# Fitting a minibinder to a bacterial PIN domain nuclease

The surface our minibinder covers on this bacterial PIN domain nuclease is mostly helical. A tryptophan sits among hydrophobic side chains, with a glycine, an asparagine and a lysine off to one side. Every structure and binding effect described here is predicted by computer, not measured in a laboratory.

Target sequence: MLTIIWMTSRSTCDRLLLDTHALYWYTTGVAKLSLQAQAVIQDATNDVFLSPASLWEMALKVGNGKWIMNQSFEAFVDLCLNKYEFRILPIQPSHTIAVSRLPFPTEHRDPFDRMLISQAKAEGLAIVSVDSAFDPYGVTRIW

Starting binder, 65 residues: QRPLTPKERAAIESKARNGGFDKDFFRRELKELGLLSDDDEENLAVIDKMSDSPLNFIFRLLFGQ

Computed backbone of the complex, before any changes:
């Protein structure tokens, strides 16, 4: 059976890194995702990653009152890890070195975005994000 | 599971010695990652205000358990 051979002989997927807002909106069900972003995250053949940098960004904003969640930050992280089964993309020394080499250091100063870009470039991931500020870096952006 | 890195081992040992989460070690490691800046007093203060439970959780995700 051709279908069986295909299913057992290869795995095909897009490899996606969620930006911080896409991670939050998908996990909490906020209706701000594009149809394309929703579809690629929901596609079970895709590998969907989150970065600890996004979780740290949210922790900072919750901690300084700039981000209000209807549940504890711990409960939100549990959803990310257990309900949606996102894969964690650890930050490696090569990623931090690559951040120091990214262009536009004065024009694009968001350290969390710069880490996500570095990780995506190093690992060959597309970024799911509404923010076109990612485009000048040469990452593939889906929205 | 992978073996602990030297940084992970040091953090566990420091926590055991100090009886709590080592916020100074966490700040240094975040600065090395570029995820905490000396110029952002509001974000620097967040670590001081956070209880140990969420800090431990974020540490494990960033630096490995």
């Amino acid at each position: 059976m051709l279908t069986i051979i295909w299913m057992t002989s290869r795995s095909t997927c897009d490899r996606l890194l969620l930006d911080t807002h896409a991670l939050y909106w998908y996990t909490t069900g906020v209706a701000k995702l594009s149809l394309q972003a929703q579809a690629v995250i929901q596609d079970a053949t895709n590998d969907v990653f989150l970065s600890p940098a996004s979780l740290w960004e949210m922790a900072l904003k919750v901690g300084n009152g700039k981000w209000i969640m209807n549940q504890s930050f711990e409960a939100f992280v549990d959803l990310c890890l257990n309900k949606y089964e996102f894969r964690i993309l650890p930050i490696q020394p090569s990623h931090t070195i690559a951040v120091s080499r990214l262009p536009f250091p004065t024009e694009h100063r968001d350290p969390f975005d710069r880490m996500l870009i570095s990780q995506a470039k190093a690992e060959g991931l597309a970024i799911v994000s509404v923010d076109s500020a990612f485009d000048p870096y040469g990452v593939t952006r889906i929205w | 599971q992978r073996p602990l890195t030297p940084k992970e081992r040091a953090a566990i040992e420091s926590k055991a010695r100090n009886g709590g989460f080592d916020k100074d070690f966490f700040r240094r490691e975040l600065k090395e990652l570029g995820l905490l800046s000396d110029d952002d007093e509001e974000n620097l203060a967040v670590i001081d205000k956070m209880s140990d439970s969420p800090l431990n959780f974020i540490f494990r995700l960033l630096f490995g358990q």

Each candidate adds mutations to the parent sequence, the best design so far, and replaces it only by outperforming it. Mutations are always in the binder, and the nuclease's residues are marked "target".

## Helix 3 and the loop before it

Q: Binder I12 in helix 1 and K49 in helix 3 make no lasting target contact. What do I12D and K49R do?

A: Predicted affinity rises sharply, and both mutations enter the parent sequence. D12 stays out of contact, while R49 hydrogen-bonds to the backbone of target G63. Arginine's longer reach plausibly helps, though its contribution cannot be separated from that of D12.

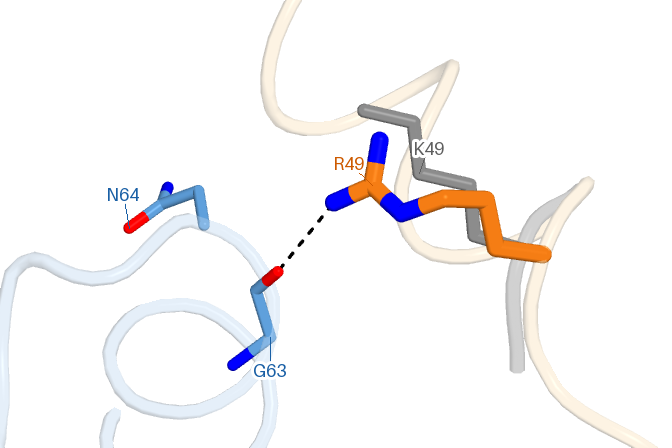
K49R near target G63 and N64, with the old side chain in gray, the new one in orange and target residues in blue. In every panel, a dashed line is a polar contact in that particular model; the discussion ignores those that don't recur across predictions.

Q: Loop residue L35 nestles against target A53, W56 and F112, with a backbone hydrogen bond to W56. Binder N43 touches target L60 and hydrogen-bonds to N64. How do L35R and N43T fare?

A: The pair is predicted to be severely damaging, and no reliable bound arrangement emerges. Arginine probably suits the greasy patch poorly, and threonine may be too short to reach target N64.

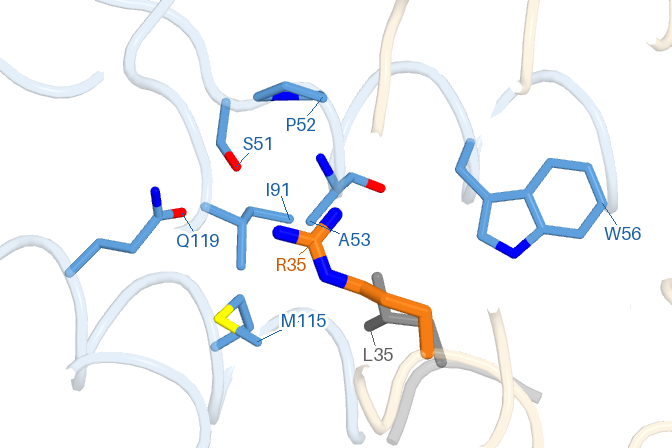
L35R overlaid on the parent's pose, near target A53, W56 and I91.

## Helices 2 and 4 and their neighbors

Q: In helix 4, F57 lies against target E74 and V77, and L62 against target P52. What if F57M and L62D join L35M, in the loop over target W56?

A: The candidate is predicted to bind far more weakly and cannot be placed with confidence. Aspartate beside a nonpolar proline is one suspect, but the flexible methionines may also fit less snugly.

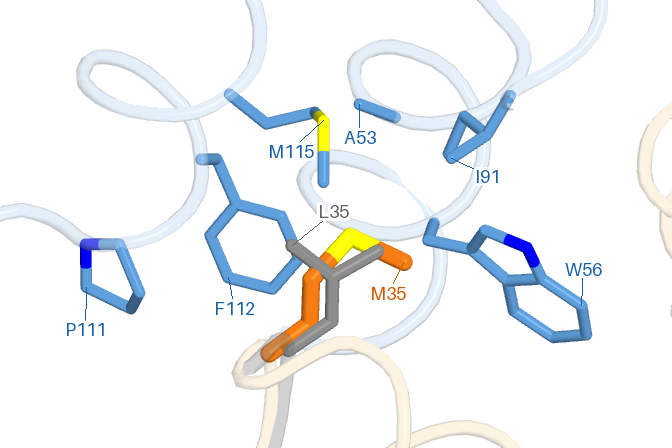
L35M beside target A53, W56 and F112.

Q: L30, in helix 2, rests on target W56, and L62 on target P52. What about L30F with L62E?

A: They are expected to reduce affinity greatly. F30 still meets target W56, and E62 touches target P52 and I91, even hydrogen-bonding to the I91 backbone. Binder L33 loses target T96, while other contacts appear. The cost of tucking a charge against nonpolar residues may outweigh those gains.

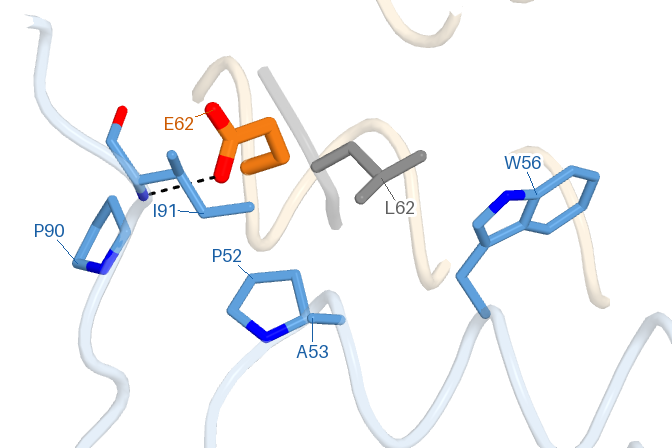
L62E with target P52, P90 and I91.

Q: L30 touches target W56, L33 touches target I91 and T96, and N43 engages target L60 and N64. Can they become L30I, L33F and N43D?

A: This candidate underperforms in silico. All three positions keep their partners, while binder L61 gains target P52 and binder I58 loses target F73. These small shifts offer no clear explanation.

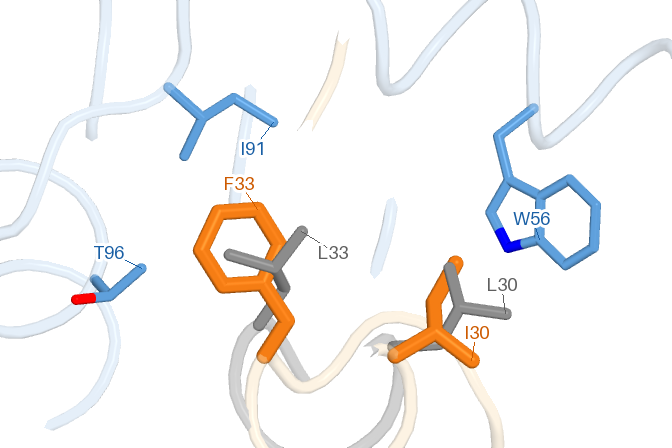
L33F and L30I with target W56, I91 and T96.

Q: R2 near the N-terminus, K31 in helix 2 and A45 in helix 3 have no consistent target partners. Do R2P, K31R and A45E matter?

A: Predicted affinity falls. The new residues also stay off the target, but binder L33 loses target T96 and binder L35 no longer lies against target W56, while helix 4 gains contacts. Any effect is presumably indirect.

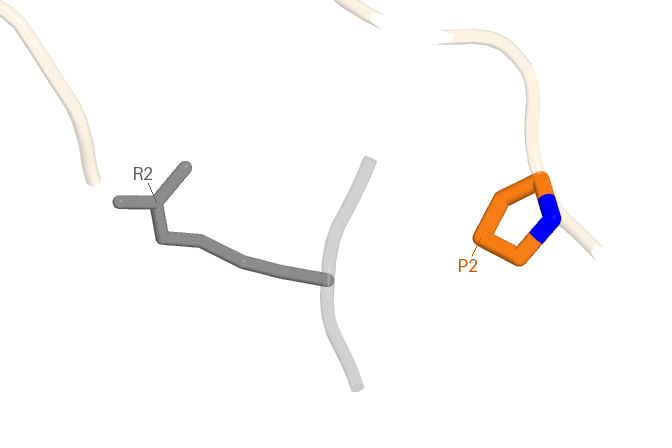
R2P, with the parent overlaid on the new pose and no target residue close enough to draw.

Q: E32 grazes target T96, L35 covers target A53, W56 and F112, and N43 hydrogen-bonds to target N64. What follows from E32D, L35R and N43K?

A: Much weaker binding is predicted, with no dependable docking. Arginine again brings charge to a hydrophobic patch, and lysine may be too long to reproduce the asparagine's bond.

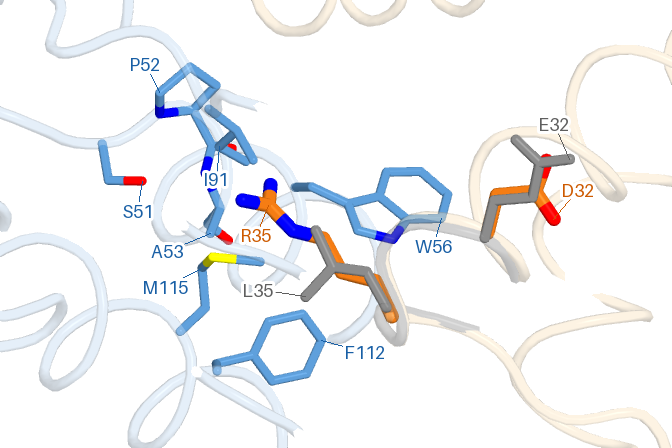
L35R and E32D overlaid on the parent's pose, near target A53, W56 and F112.

## Around target W56, G63 and N64

Q: L30 leans on target W56, and R49 bonds to the target G63 backbone. How does the binder take L30G and R49D?

A: Predicted affinity drops steeply, and the binding mode becomes uncertain. Glycine removes a hydrophobic side chain and may loosen helix 2, while aspartate cannot donate a hydrogen bond as arginine does.

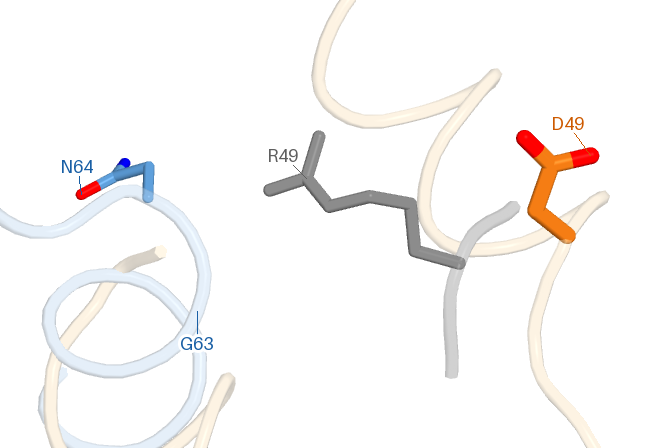
R49D overlaid on the parent's pose, beside target G63 and N64.

Q: V46 sits against target L60, G63 and N64, whereas R2 and F59 lack steady contacts. What comes of R2P, V46D and F59Y?

A: The set is expected to be highly damaging and yields no trustworthy complex. V46D is the natural suspect, since it would press a charge against target L60.

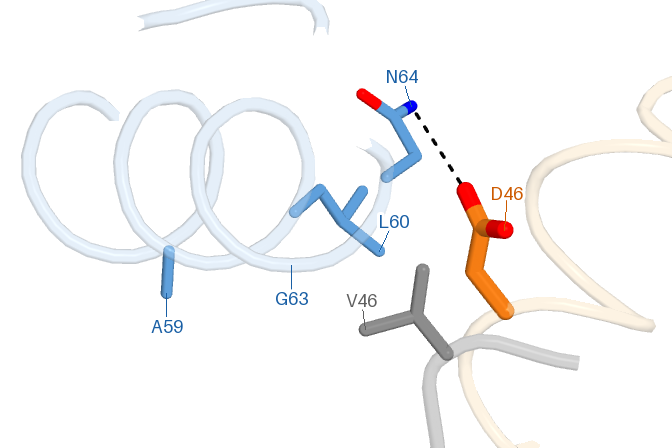
V46D facing target A59, L60, G63 and N64.

Q: In helix 3, E42 touches target N64 and forms a salt bridge with target K66, while I47 contacts target W56. What do E42H and I47T bring?

A: The candidate underperforms badly in silico, without a convincing placement. Histidine gives up the negative charge and threonine offers less hydrophobic surface, so either could be responsible.

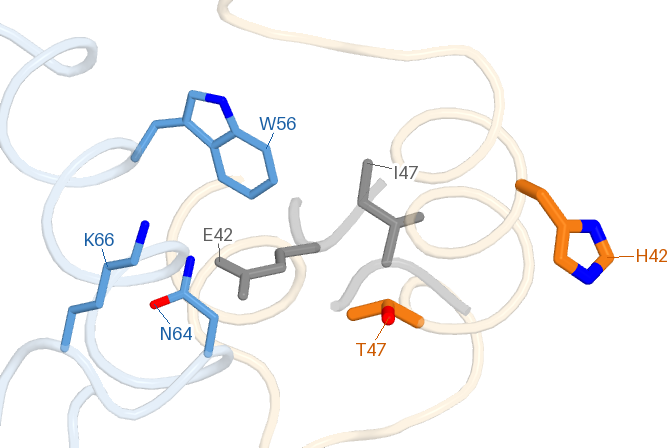
E42H and I47T overlaid on the parent's pose, with target W56, N64 and K66.

Q: L35 fits against target A53, W56 and F112, N43 bonds to target N64, and terminal Q65 has no regular partner. How about L35W, N43M and Q65T?

A: A large loss of affinity is predicted, and the binder finds no clear position. Tryptophan may be too bulky here, and methionine lacks asparagine's hydrogen-bonding amide.

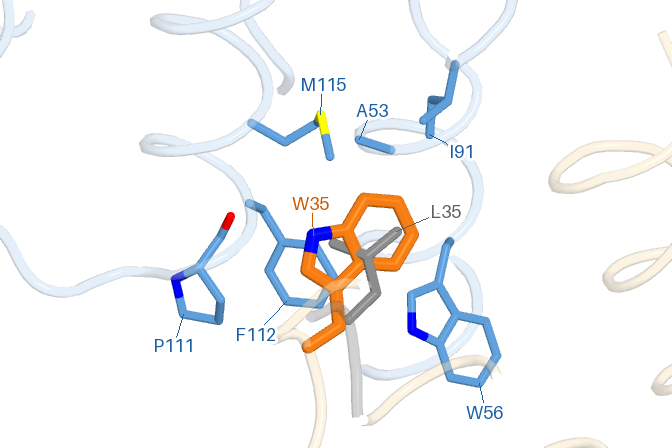
L35W among target A53, W56 and F112.

## Where helices 3 and 4 meet the target

Q: I58 touches target W56 and F73, L62 touches target P52, and A11 in helix 1 makes no sustained contact. What is the effect of A11L, I58Q and L62F?

A: The candidate is predicted to bind more tightly, so all three join the parent sequence. F62 spreads across target P52, A53, W56 and I91. Q58 keeps target W56 but not F73, and L11 stays clear. Binder M50 gains target W56 as binder L35 loses its hold on it. The broad aromatic ring is an appealing explanation, though no candidate tests it alone.

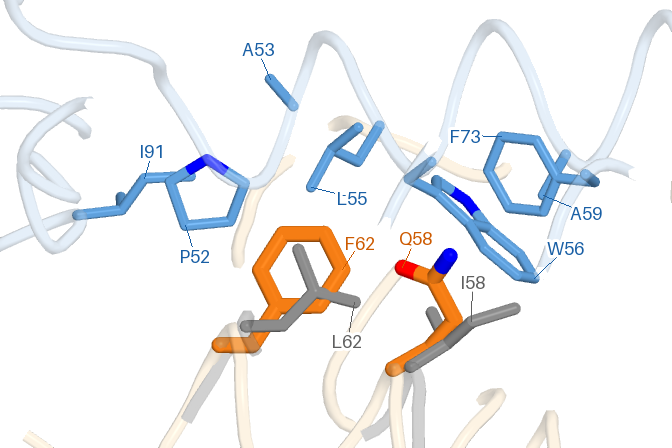
L62F and I58Q with target P52, A53, W56, F73 and I91.

Q: V46 meets target L60, G63 and N64, I47 meets target W56, and D48 has no fixed partner. What happens with V46A, I47F and D48R?

A: They are expected to reduce affinity drastically, leaving no credible bound structure. A shrunken side chain, an enlarged neighbor and a reversed charge may together upset how helix 3 sits.

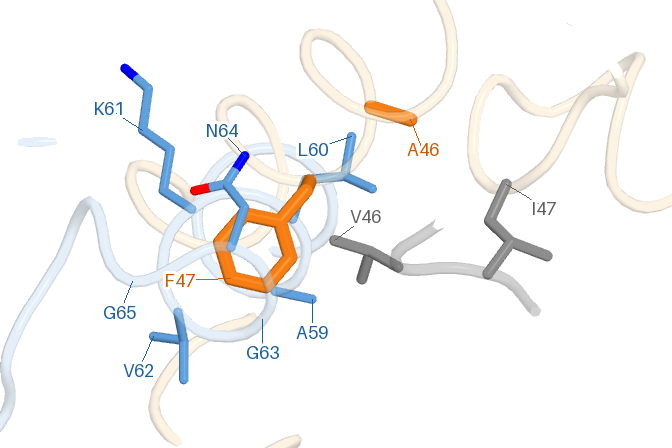
V46A and I47F overlaid on the parent's pose, near target L60, G63 and N64.

Q: K15 and D24 do not normally reach the target. What if K15R and D24E accompany V46A, which faces target L60, G63 and N64?

A: Weaker binding is predicted. A46 only brushes those residues, and R15 and E24 remain out of contact. The lost valine packing is the likeliest cause.

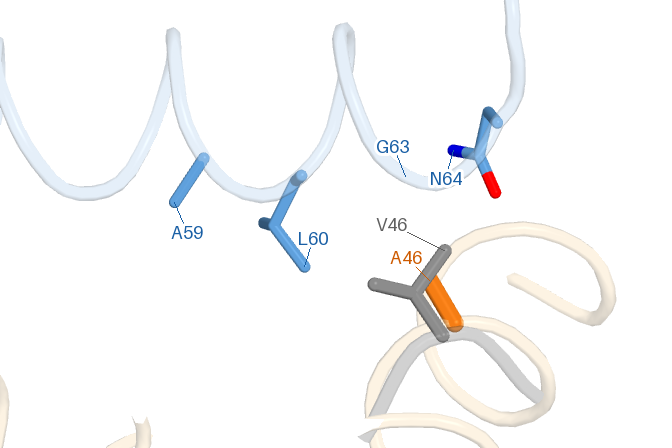
V46A opposite target L60, G63 and N64.

Q: V46 abuts target L60, G63 and N64, Q58 touches target W56, and L61 rests on target P52, L55 and I88. How do V46M, Q58R and L61A perform?

A: Predicted affinity plunges, and the complex cannot be modelled reliably. Alanine probably leaves a hydrophobic gap, while methionine and arginine may crowd their sites.

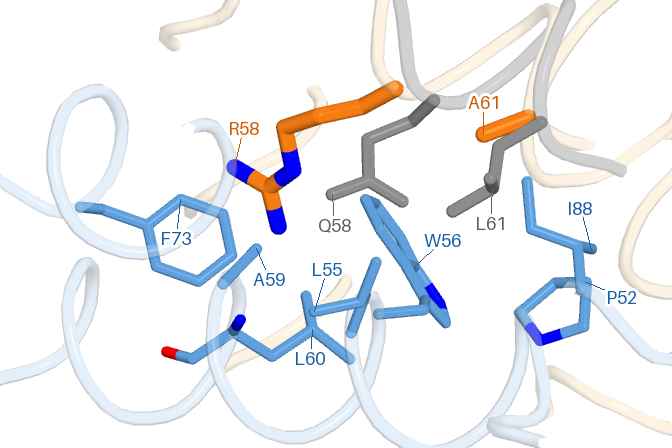
Q58R and L61A overlaid on the parent's pose, near target P52, L55, W56 and I88.

Q: V46 contacts target L60, G63 and N64, and I47 contacts target W56. What do V46A and I47F do alongside T5S, in a loop without steady contacts?

A: The combination is predicted to be damaging. A46 just skims target L60 and N64, and F47 keeps target W56. Despite gains elsewhere, binder F26 loses target W56 and binder F62 loses target A53. The decline is milder than when this pair came with D48R, hinting that the charge reversal adds a cost.

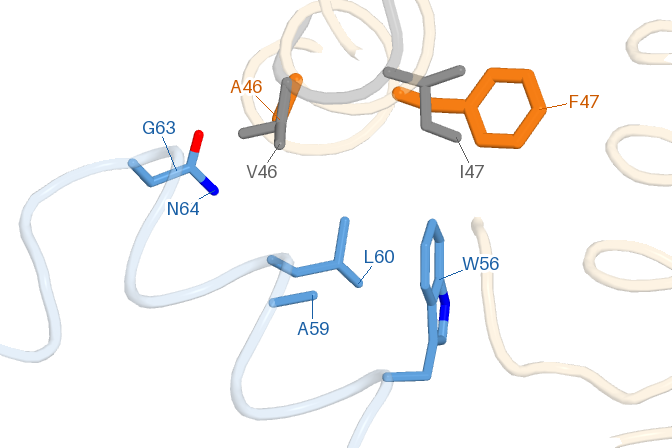
V46A and I47F with target W56, L60 and N64.

## Helix 4, from end to end

Q: Neither K15 in helix 1 nor P54 in helix 4 has a stable target contact. What do K15R and P54E change?

A: They are predicted to be tolerated, with about the same affinity, and the parent sequence stays. E54 lands near the like-charged target E74, and binder F62 loses target A53. Binder L35 regains its backbone bond to target W56, and binder Q65 reaches target I88. These effects may be small or may cancel.

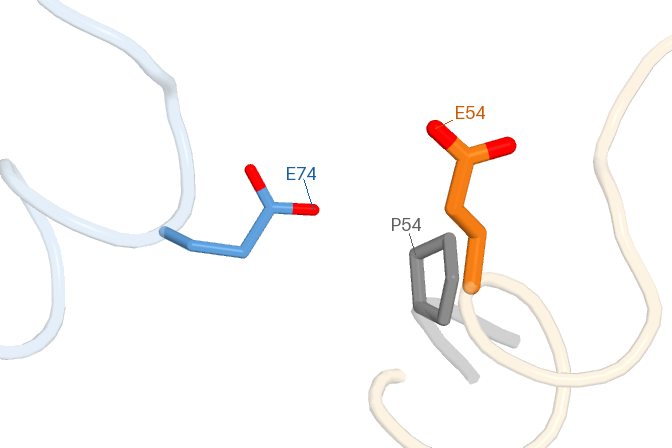
P54E next to target E74.

Q: F62 spans target P52, A53, W56 and I91, E32 lightly touches target T96, and D48 has no persistent contact. What results from E32D, D48N and F62I?

A: The candidate is predicted to bind much more weakly. I62 keeps target P52 and W56 but misses A53 and I91. Neither D32 nor N48 holds a contact, and binder N43 loses its bond to target N64, though binder L35 and E42 gain some packing. Isoleucine probably covers this patch less well, but the other mutations may contribute.

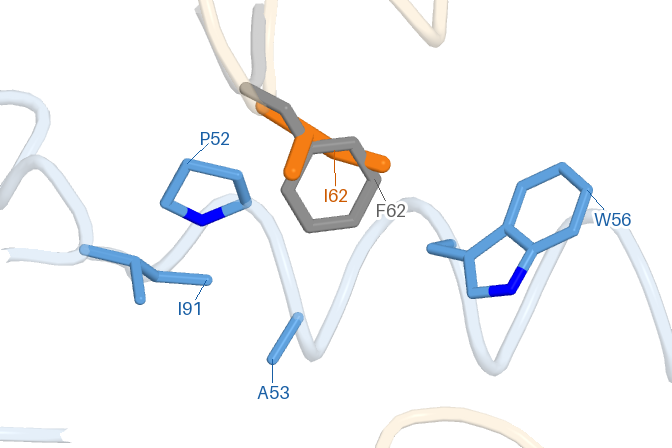
F62I with target P52, A53, W56 and I91.

## The whole interface

The best design carries A11L, I12D, K49R, I58Q and L62F. It far outperforms the start in silico, and its interface is predicted with confidence.

Final binder: QRPLTPKERALDESKARNGGFDKDFFRRELKELGLLSDDDEENLAVIDRMSDSPLNFQFRLFFGQ

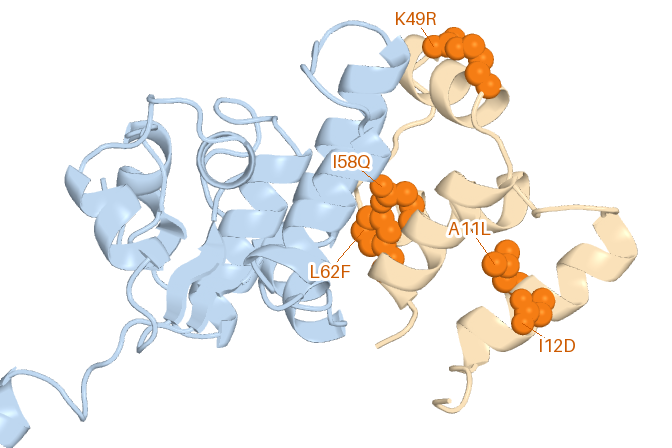
The final complex, with the target in pale blue, the binder in pale orange and side chains that differ from the start as orange spheres.

So what does this target want? Because the mutations come in groups, preferences at single positions remain inferences. The predictions favor a largely hydrophobic collar around target W56, built from binder F26, L30, I47, M50 and F62, with glutamine accepted at binder position 58. They favor a broad aromatic at binder 62 spanning target P52, A53 and I91, and leucine at binder 35 against target A53 and F112. Binder L33, F57 and L61 extend the nonpolar contact to target I91, V77 and L55.

Along helix 3, the preferred pattern is valine at binder 46 against target L60, flanked by polar partners: binder E42 for target K66, binder N43 for target N64, and binder R49 for the target G63 backbone.

The predictions argue against acidic residues at binder 46, 49 and 62, against arginine, methionine or tryptophan at binder 35, and against trimming binder L30, V46 or L61 to alanine or glycine where that is tried. They favor side chains that fit closely, with charges kept to the polar rim.